# A minibinder for a Pseudonocardia dihydrolipoamide acyltransferase

The target is the dihydrolipoamide acyltransferase component of the branched-chain alpha-keto acid dehydrogenase complex from Pseudonocardia.

Target sequence, possibly a single domain: MSTDIVMPQLGLTMETGILTGWLVQEGATVAQDDPVAEISTDKVEHELVAPADGVITILRPADDEAELPVGTVLARLN

Starting binder sequence: SEREEARRVIEELLRFIEDNPGATKDDMREFIRRQEDSADDDYVRAVYENFGNFLDYIASVEKFERMLREYLDELR

Backbone model:
Amino acid sequence: MSTDIVMPQLGLTMETGILTGWLVQEGATVAQDDPVAEISTDKVEHELVAPADGVITILRPADDEAELPVGTVLARLN
Amino acid sequence: SEREEARRVIEELLRFIEDNPGATKDDMREFIRRQEDSADDDYVRAVYENFGNFLDYIASVEKFERMLREYLDELR
């Protein structure tokens, strides 16, 4: 079963966020609730956790200067 | 206004956390679901739904509370 890890929306007015870092490597096996990434929304950093178990495929690099739309797929868990 | 409604939702979530020390993510999720189901306003319902979805990506209620307080400050 495949699960997307997406840039989450917080409130209806948030449109973008920044993926500031990955905490795991491409191809890592993760468990649900393991920390996987750091994001910044409105200049507040949040630690994202895996929403499910799986092997992570990273689909985009961290970039402190790139604003990513809400819903952008950041990685996939298989 | 939408800004004021978002602020009220955040304040309600923070009140729940304060009133329920030791609440788990599941407790928080259930509270959000009840607020969603009882909301008369489509915008208020959507704001609760979005916080519920974000909760799945955050490690703890304590971190969720910190995030809520920071967003509340930005809505002033």

All structures and binding outcomes here are computer predictions, not measurements.

## 1. Y57→H

Binder Y57, in helix 3, becomes histidine, a smaller and more polar ring. The starting design has no reliable placement on the target, so the tyrosine has no assignable partners.

The variant ranks lower in the prediction, and the starting design remains the current lead. The histidine version is also uncertainly placed, leaving no contacts to explain the difference.

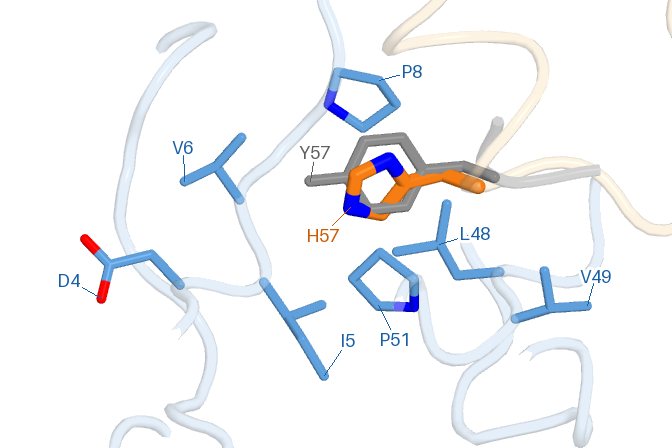
Y57→H near target D4, V6, V49 and P51, with the old side chain gray, the new one orange and target residues blue. Throughout, dashed lines are the polar contacts of just the one model drawn; some don't hold up in repeat predictions, and the text doesn't count them.

## 2. K25→M

In binder helix 2, positively charged K25 gives way to neutral methionine. The lysine's partners are likewise unknown at this stage.

Predicted binding is about the same, and the replacement is not kept. M25 finds no consistent partner on the target.

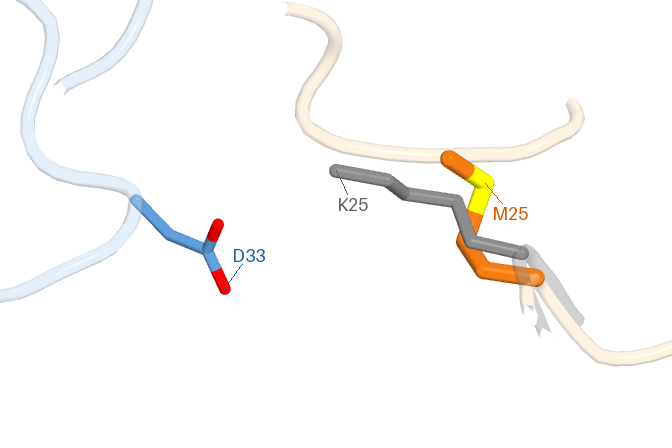
Binder K25→M beside target D33.

## 3. I58→L

Binder I58, in the loop after helix 3, becomes its isomer leucine. With the current lead still uncertainly docked, I58 has no defined contacts.

This variant is predicted to bind far more tightly and becomes the current lead. L58 only grazes target L10 and V49, too little to explain so large a gain. Leucine branches farther from the backbone than isoleucine, which may let the loop adopt a shape that positions its neighbors better.

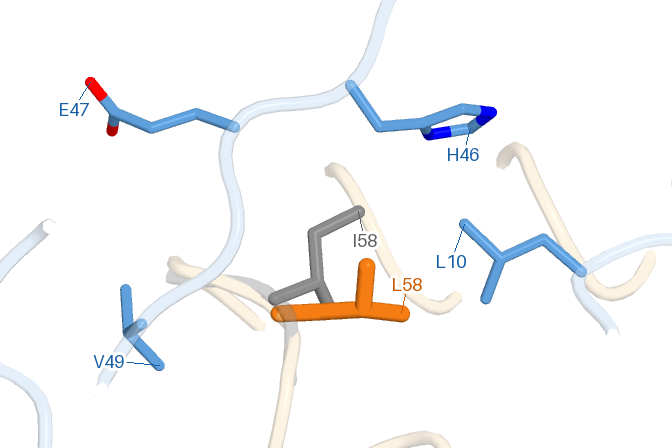
Binder I58→L with target L10, H46, E47 and V49.

## 4. E70→I

Binder E70, in helix 4, has no lasting contact with the target. Isoleucine exchanges its negative charge for a branched hydrocarbon.

Predicted affinity is lower, so E70 stays. I70 has no regular partner either, and the contacts do not explain the loss.

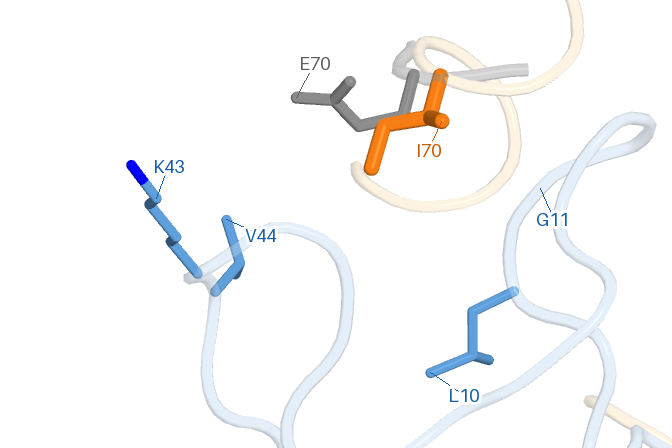
Binder E70→I with target L10, G11, K43 and V44.

## 5. A59→V

The binder's loop residue A59 lightly brushes target E47 and V49. Valine adds bulk right next to the backbone.

The variant comes out far behind in the prediction and is dropped. It can no longer be docked reliably. One possibility is that this loop has little tolerance for branching at the beta carbon, the first atom of the side chain.

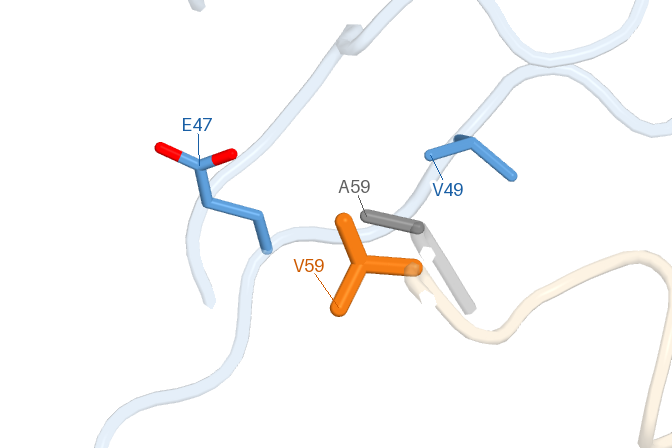
Binder A59→V beside target E47 and V49.

## 6. E70→L

Leucine, a nonpolar residue well suited to helices, replaces binder E70, which has no consistent target partner.

The replacement is predicted to diminish binding and is not kept. L70 rests against target V44 and binder F54 gains contact with target L10, but the salt bridge from binder R29 to target D33 disappears. Since both hydrophobic replacements lose, glutamate may help indirectly, through its charge or its preference for water. Added contacts need not make a better design.

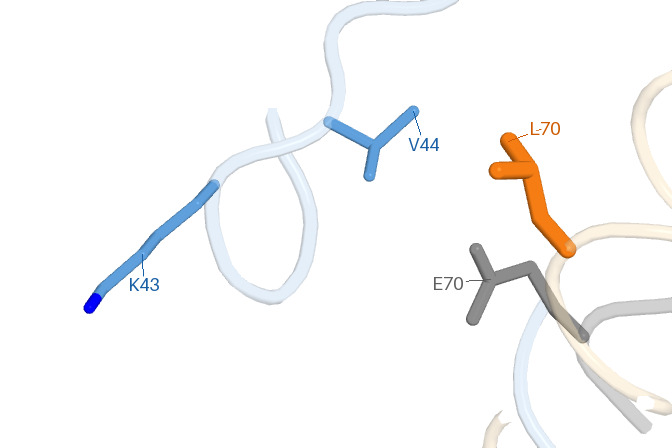
Binder E70→L near target K43 and V44.

## 7. Y57→E

Glutamate replaces binder Y57. In the current lead, the tyrosine lies against target I5, P8 and P51 and hydrogen bonds to the backbone of V6, while its own backbone bonds to that of target V49.

Predicted affinity is far lower, and Y57 is retained. The variant has no dependable binding position. A short, charged side chain is probably a poor substitute for a ring on this nonpolar surface.

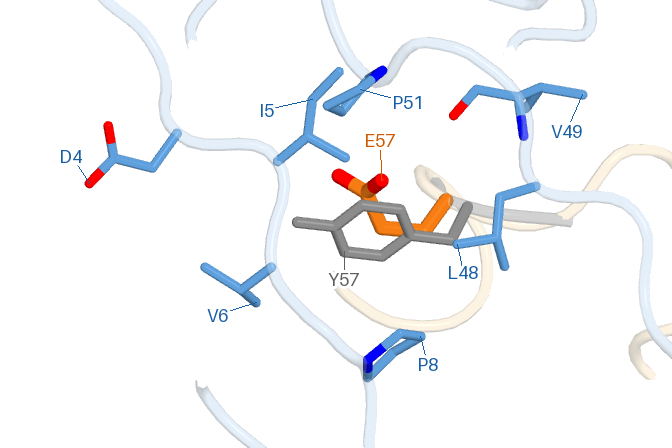
Binder Y57→E, overlaid on the earlier design's pose, with target I5, V6, P8, V49 and P51.

## 8. Y71→W

Binder Y71, in helix 4, covers target loop residues L10, G11 and L12 and hydrogen bonds to the backbone of Q9. Tryptophan brings a larger ring system.

The variant is predicted to bind more weakly, so Y71 stays. W71 spreads across target Q9 through L12, and its hydrogen bond goes to the L10 backbone instead. Tyrosine's shape and donor position seem to match this loop more closely.

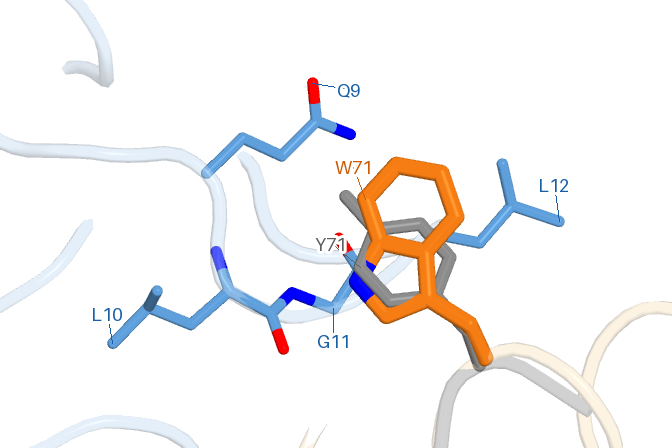
Binder Y71→W with target Q9, L10, G11 and L12.

## 9. F54→Y

Binder F54, in helix 3, leans on target Q9. Tyrosine adds a hydroxyl to the same ring.

The replacement is predicted to boost binding, and Y54 joins L58 in the current lead. It still leans on Q9, with no new hydrogen bond to the target, so the contacts leave the gain unexplained.

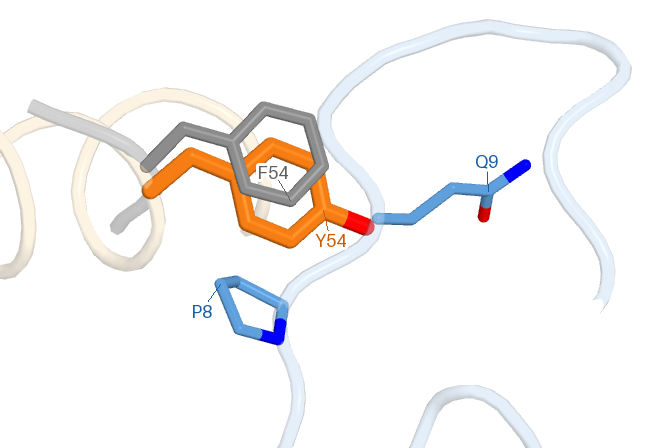
Binder F54→Y beside target P8 and Q9.

## 10. M67→Q

In binder helix 4, M67 sits against target L10. Glutamine has a similar length but ends in a polar amide.

This variant ranks far lower in the prediction and is set aside. Its placement on the target becomes uncertain. Leucine's side chain cannot hydrogen bond, so an amide pressed against L10 would probably give up water without compensation.

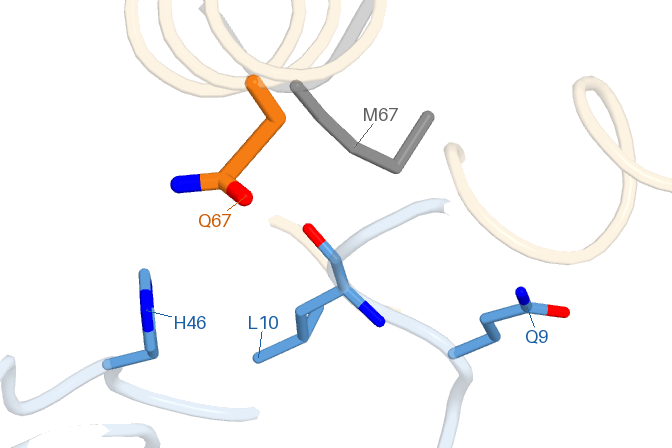
Binder M67→Q with target Q9, L10 and H46.

## 11. Y71→Q

Glutamine replaces binder Y71, removing the ring that lies over target L10, G11 and L12 and the hydroxyl that reaches the Q9 backbone.

The variant is predicted to bind far more weakly and is not adopted. Q71 hydrogen bonds to the backbones of target L10 and L12 and meets G11, while binder F51 gains contact with L12. However, binder E74 loses its hold on L12 and approaches the like charge of target D42, and binder R29 loses its salt bridge to target D33. New hydrogen bonds apparently cannot offset the missing ring and the accompanying rearrangement.

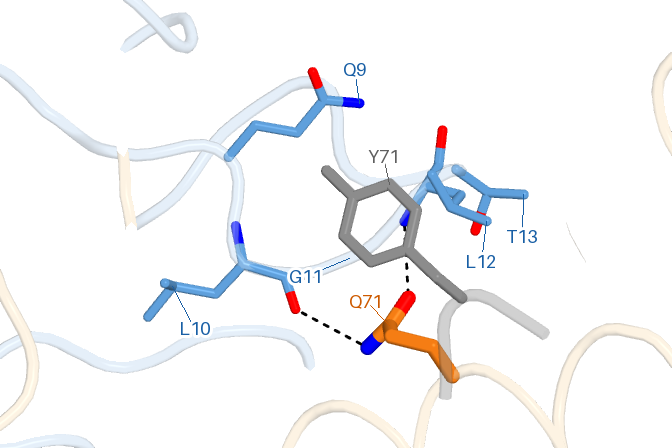
Binder Y71→Q along target residues Q9 through T13.

## 12. Y71→I

Binder Y71 becomes isoleucine. This keeps a hydrophobic group where tyrosine meets target L10 through L12, with no hydroxyl for the Q9 backbone.

Predicted affinity is far lower, and the current lead stands. No trustworthy arrangement of the complex emerges, which suggests that hydrophobicity alone is insufficient here.

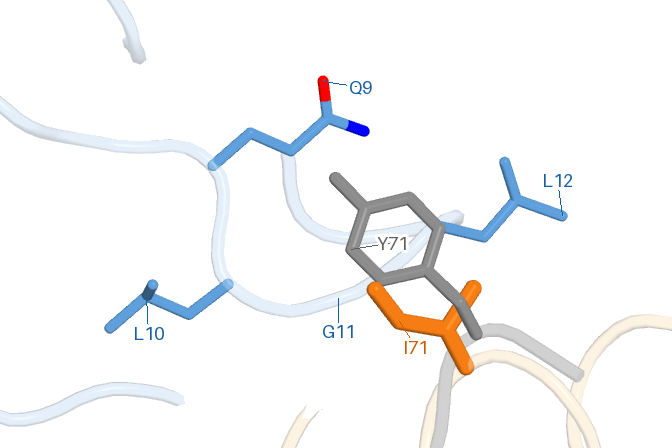
Binder Y71→I with target Q9, L10, G11 and L12.

## 13. M67→R

Long, positively charged arginine takes the place of binder M67, which contacts target L10.

The variant comes out far behind in the prediction, and M67 stays. As with glutamine, the binder has no clear docking position. Both results point to a need for a nonpolar partner for L10.

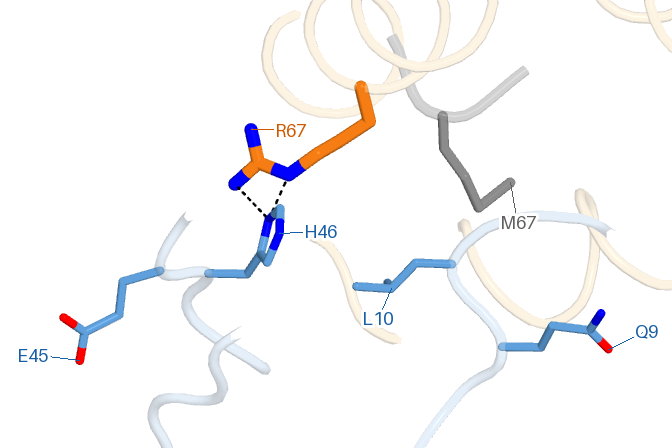
Binder M67→R with target Q9, L10, E45 and H46.

## 14. A59→L

Leucine replaces A59 in the binder's loop, where the alanine now just skims target V49.

Predicted affinity is lower, so alanine is kept. L59 makes fuller contact with V49 and binder Y54 reaches target P8, but the salt bridge between binder R29 and target D33 is lost. Extra bulk may shift the binder. Smaller valine costs more, though in an earlier design, so shape probably matters as well as size.

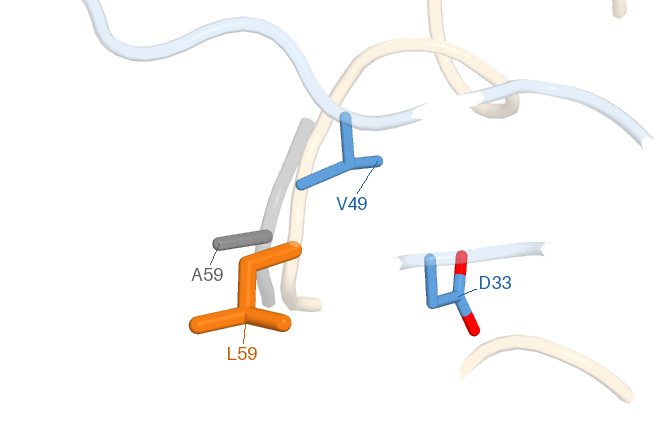
Binder A59→L near target D33 and V49.

## 15. Y54→I

Binder Y54, resting on target Q9, becomes the smaller, aliphatic isoleucine.

The variant comes out ahead in the prediction and is now the current lead. I54 makes only glancing contact with target Q9 and L10, which does not account for the gain. An aromatic ring is evidently not required at this position.

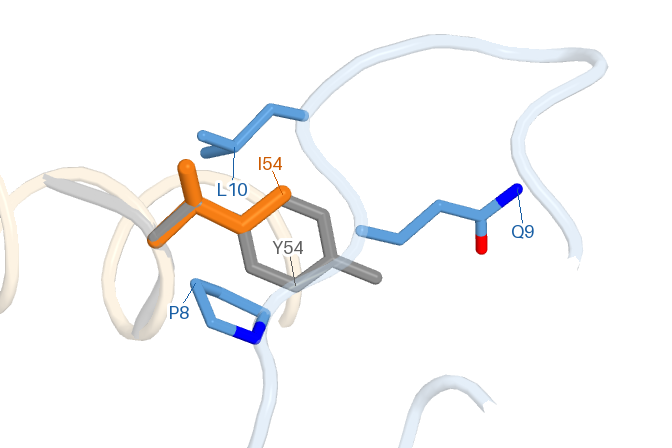
Binder Y54→I with target P8, Q9 and L10.

## 16. Y57→H

Histidine again replaces binder Y57, now in a design carrying I54 and L58. Here the tyrosine nestles among target I5, V6, P8 and P51, hydrogen bonds to the D4 and V6 backbones, and pairs its own backbone with that of V49.

The replacement is predicted to diminish binding and is discarded. H57 keeps the bonds to V6 and V49 and the contacts with I5 and P51, but loses the D4 bond and the close fit against V6 and P8. The smaller ring probably cannot span the site.

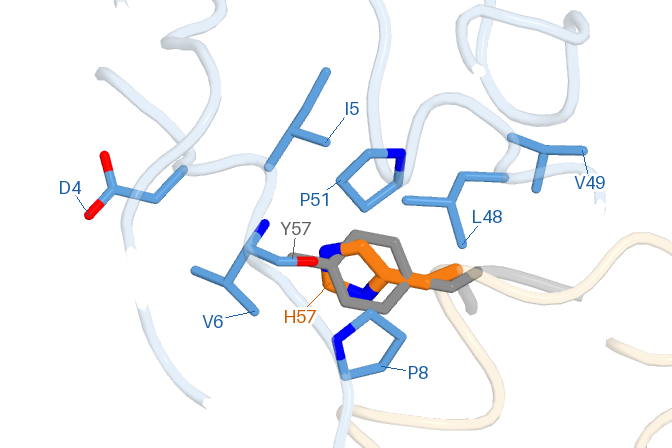
Binder Y57→H among target D4, I5, V6, P8, V49 and P51.

## 17. L58→V

The binder's loop residue L58, in faint contact with target L10 and V49, is shortened to valine.

This variant ranks lower in the prediction, and L58 remains. V58 grazes the same residues, so the contacts offer no explanation. Valine and isoleucine both trail leucine here, consistent with beta branching being unfavorable in this loop.

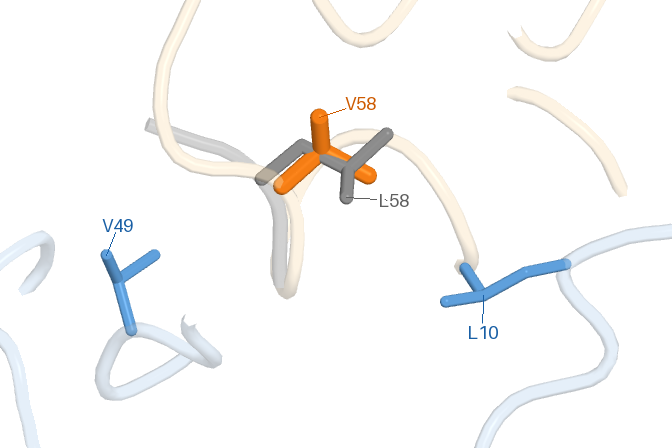
Binder L58→V beside target L10 and V49.

## 18. Y71→T

Threonine replaces binder Y71, keeping a hydroxyl on a much shorter side chain. The tyrosine spans target L10 through L12 and bonds to the Q9 backbone.

The variant is predicted to bind far more weakly and is dropped. T71 reaches only L12. Binder I54 settles against target Q9, but binder M67 parts from target L10, binder E74 no longer rests on target L12, and binder R29 loses its bridge to target D33. The tyrosine ring may therefore help seat the wider interface.

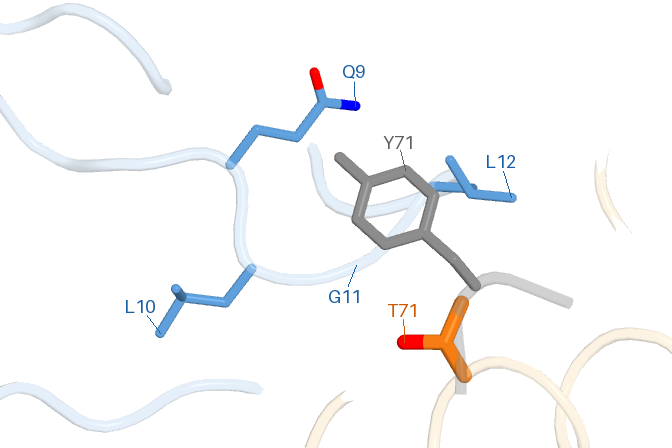
Binder Y71→T with target Q9, L10, G11 and L12.

## 19. M67→V

Binder M67, lying against target L10, becomes the shorter, branched valine.

Predicted affinity is higher, making this variant the current lead. V67 preserves the L10 contact, and binder E74 now also presses against target T13. Unlike glutamine and arginine, valine keeps the position nonpolar, and its compactness may let helix 4 sit more snugly on the target loop.

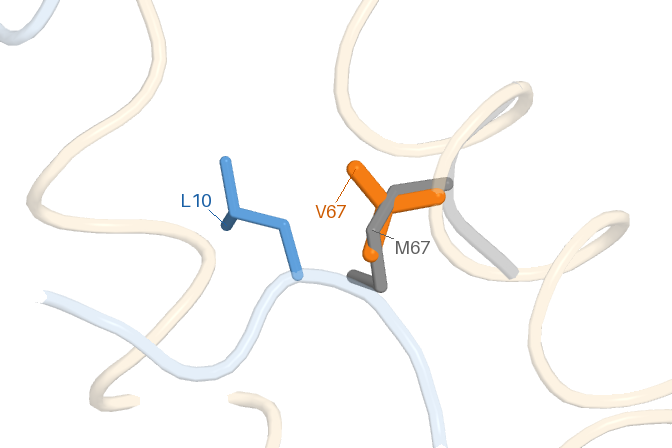
Binder M67→V beside target L10.

## The resulting design

Variant 19 is the best overall and ranks far higher than the start, with a confidently predicted interface. It carries I58→L, F54→I (by way of tyrosine) and M67→V.

Final binder sequence: SEREEARRVIEELLRFIEDNPGATKDDMREFIRRQEDSADDDYVRAVYENFGNILDYLASVEKFERVLREYLDELR

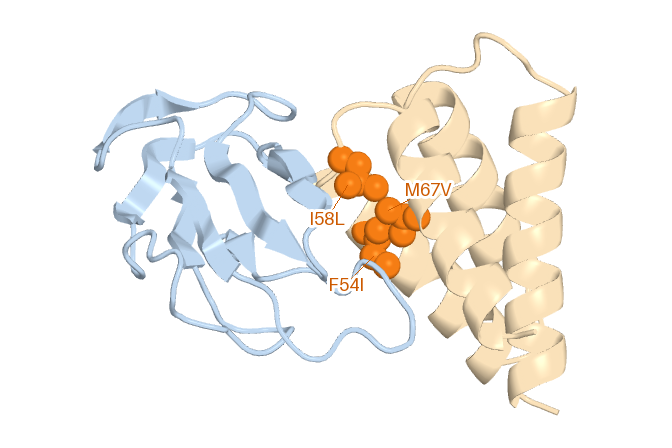
The whole final complex, with the target pale blue, the binder pale orange and side chains that differ from the start as orange spheres.

## What this target wants from a binder

The predictions favor tyrosine anchors at binder positions 57 and 71. Y57 fills the nonpolar site formed by target I5, V6, P8 and P51, while Y71 lies along the target loop from Q9 to L12. Each combines a broad ring with hydrogen bonding to the target backbone, and every replacement tried at either position ranks lower.

Around these anchors, they favor compact, nonpolar valine at binder position 67, facing target L10, and isoleucine over either aromatic tried at 54. In the binder's loop, leucine at 58 and small alanine at 59 do best despite their light contacts.

In the final model, binder K25 and R29 form salt bridges with target D33, binder E74 hydrogen bonds to target L12 and T13, and binder D56 and L75 rest on target P51 and L12, respectively. Their individual contributions are untested in this design.

The predictions argue against giving up either tyrosine, putting a polar or charged group at 67, using beta-branched residues at 58 or 59, enlarging 59, or exchanging E70 for a hydrophobic residue.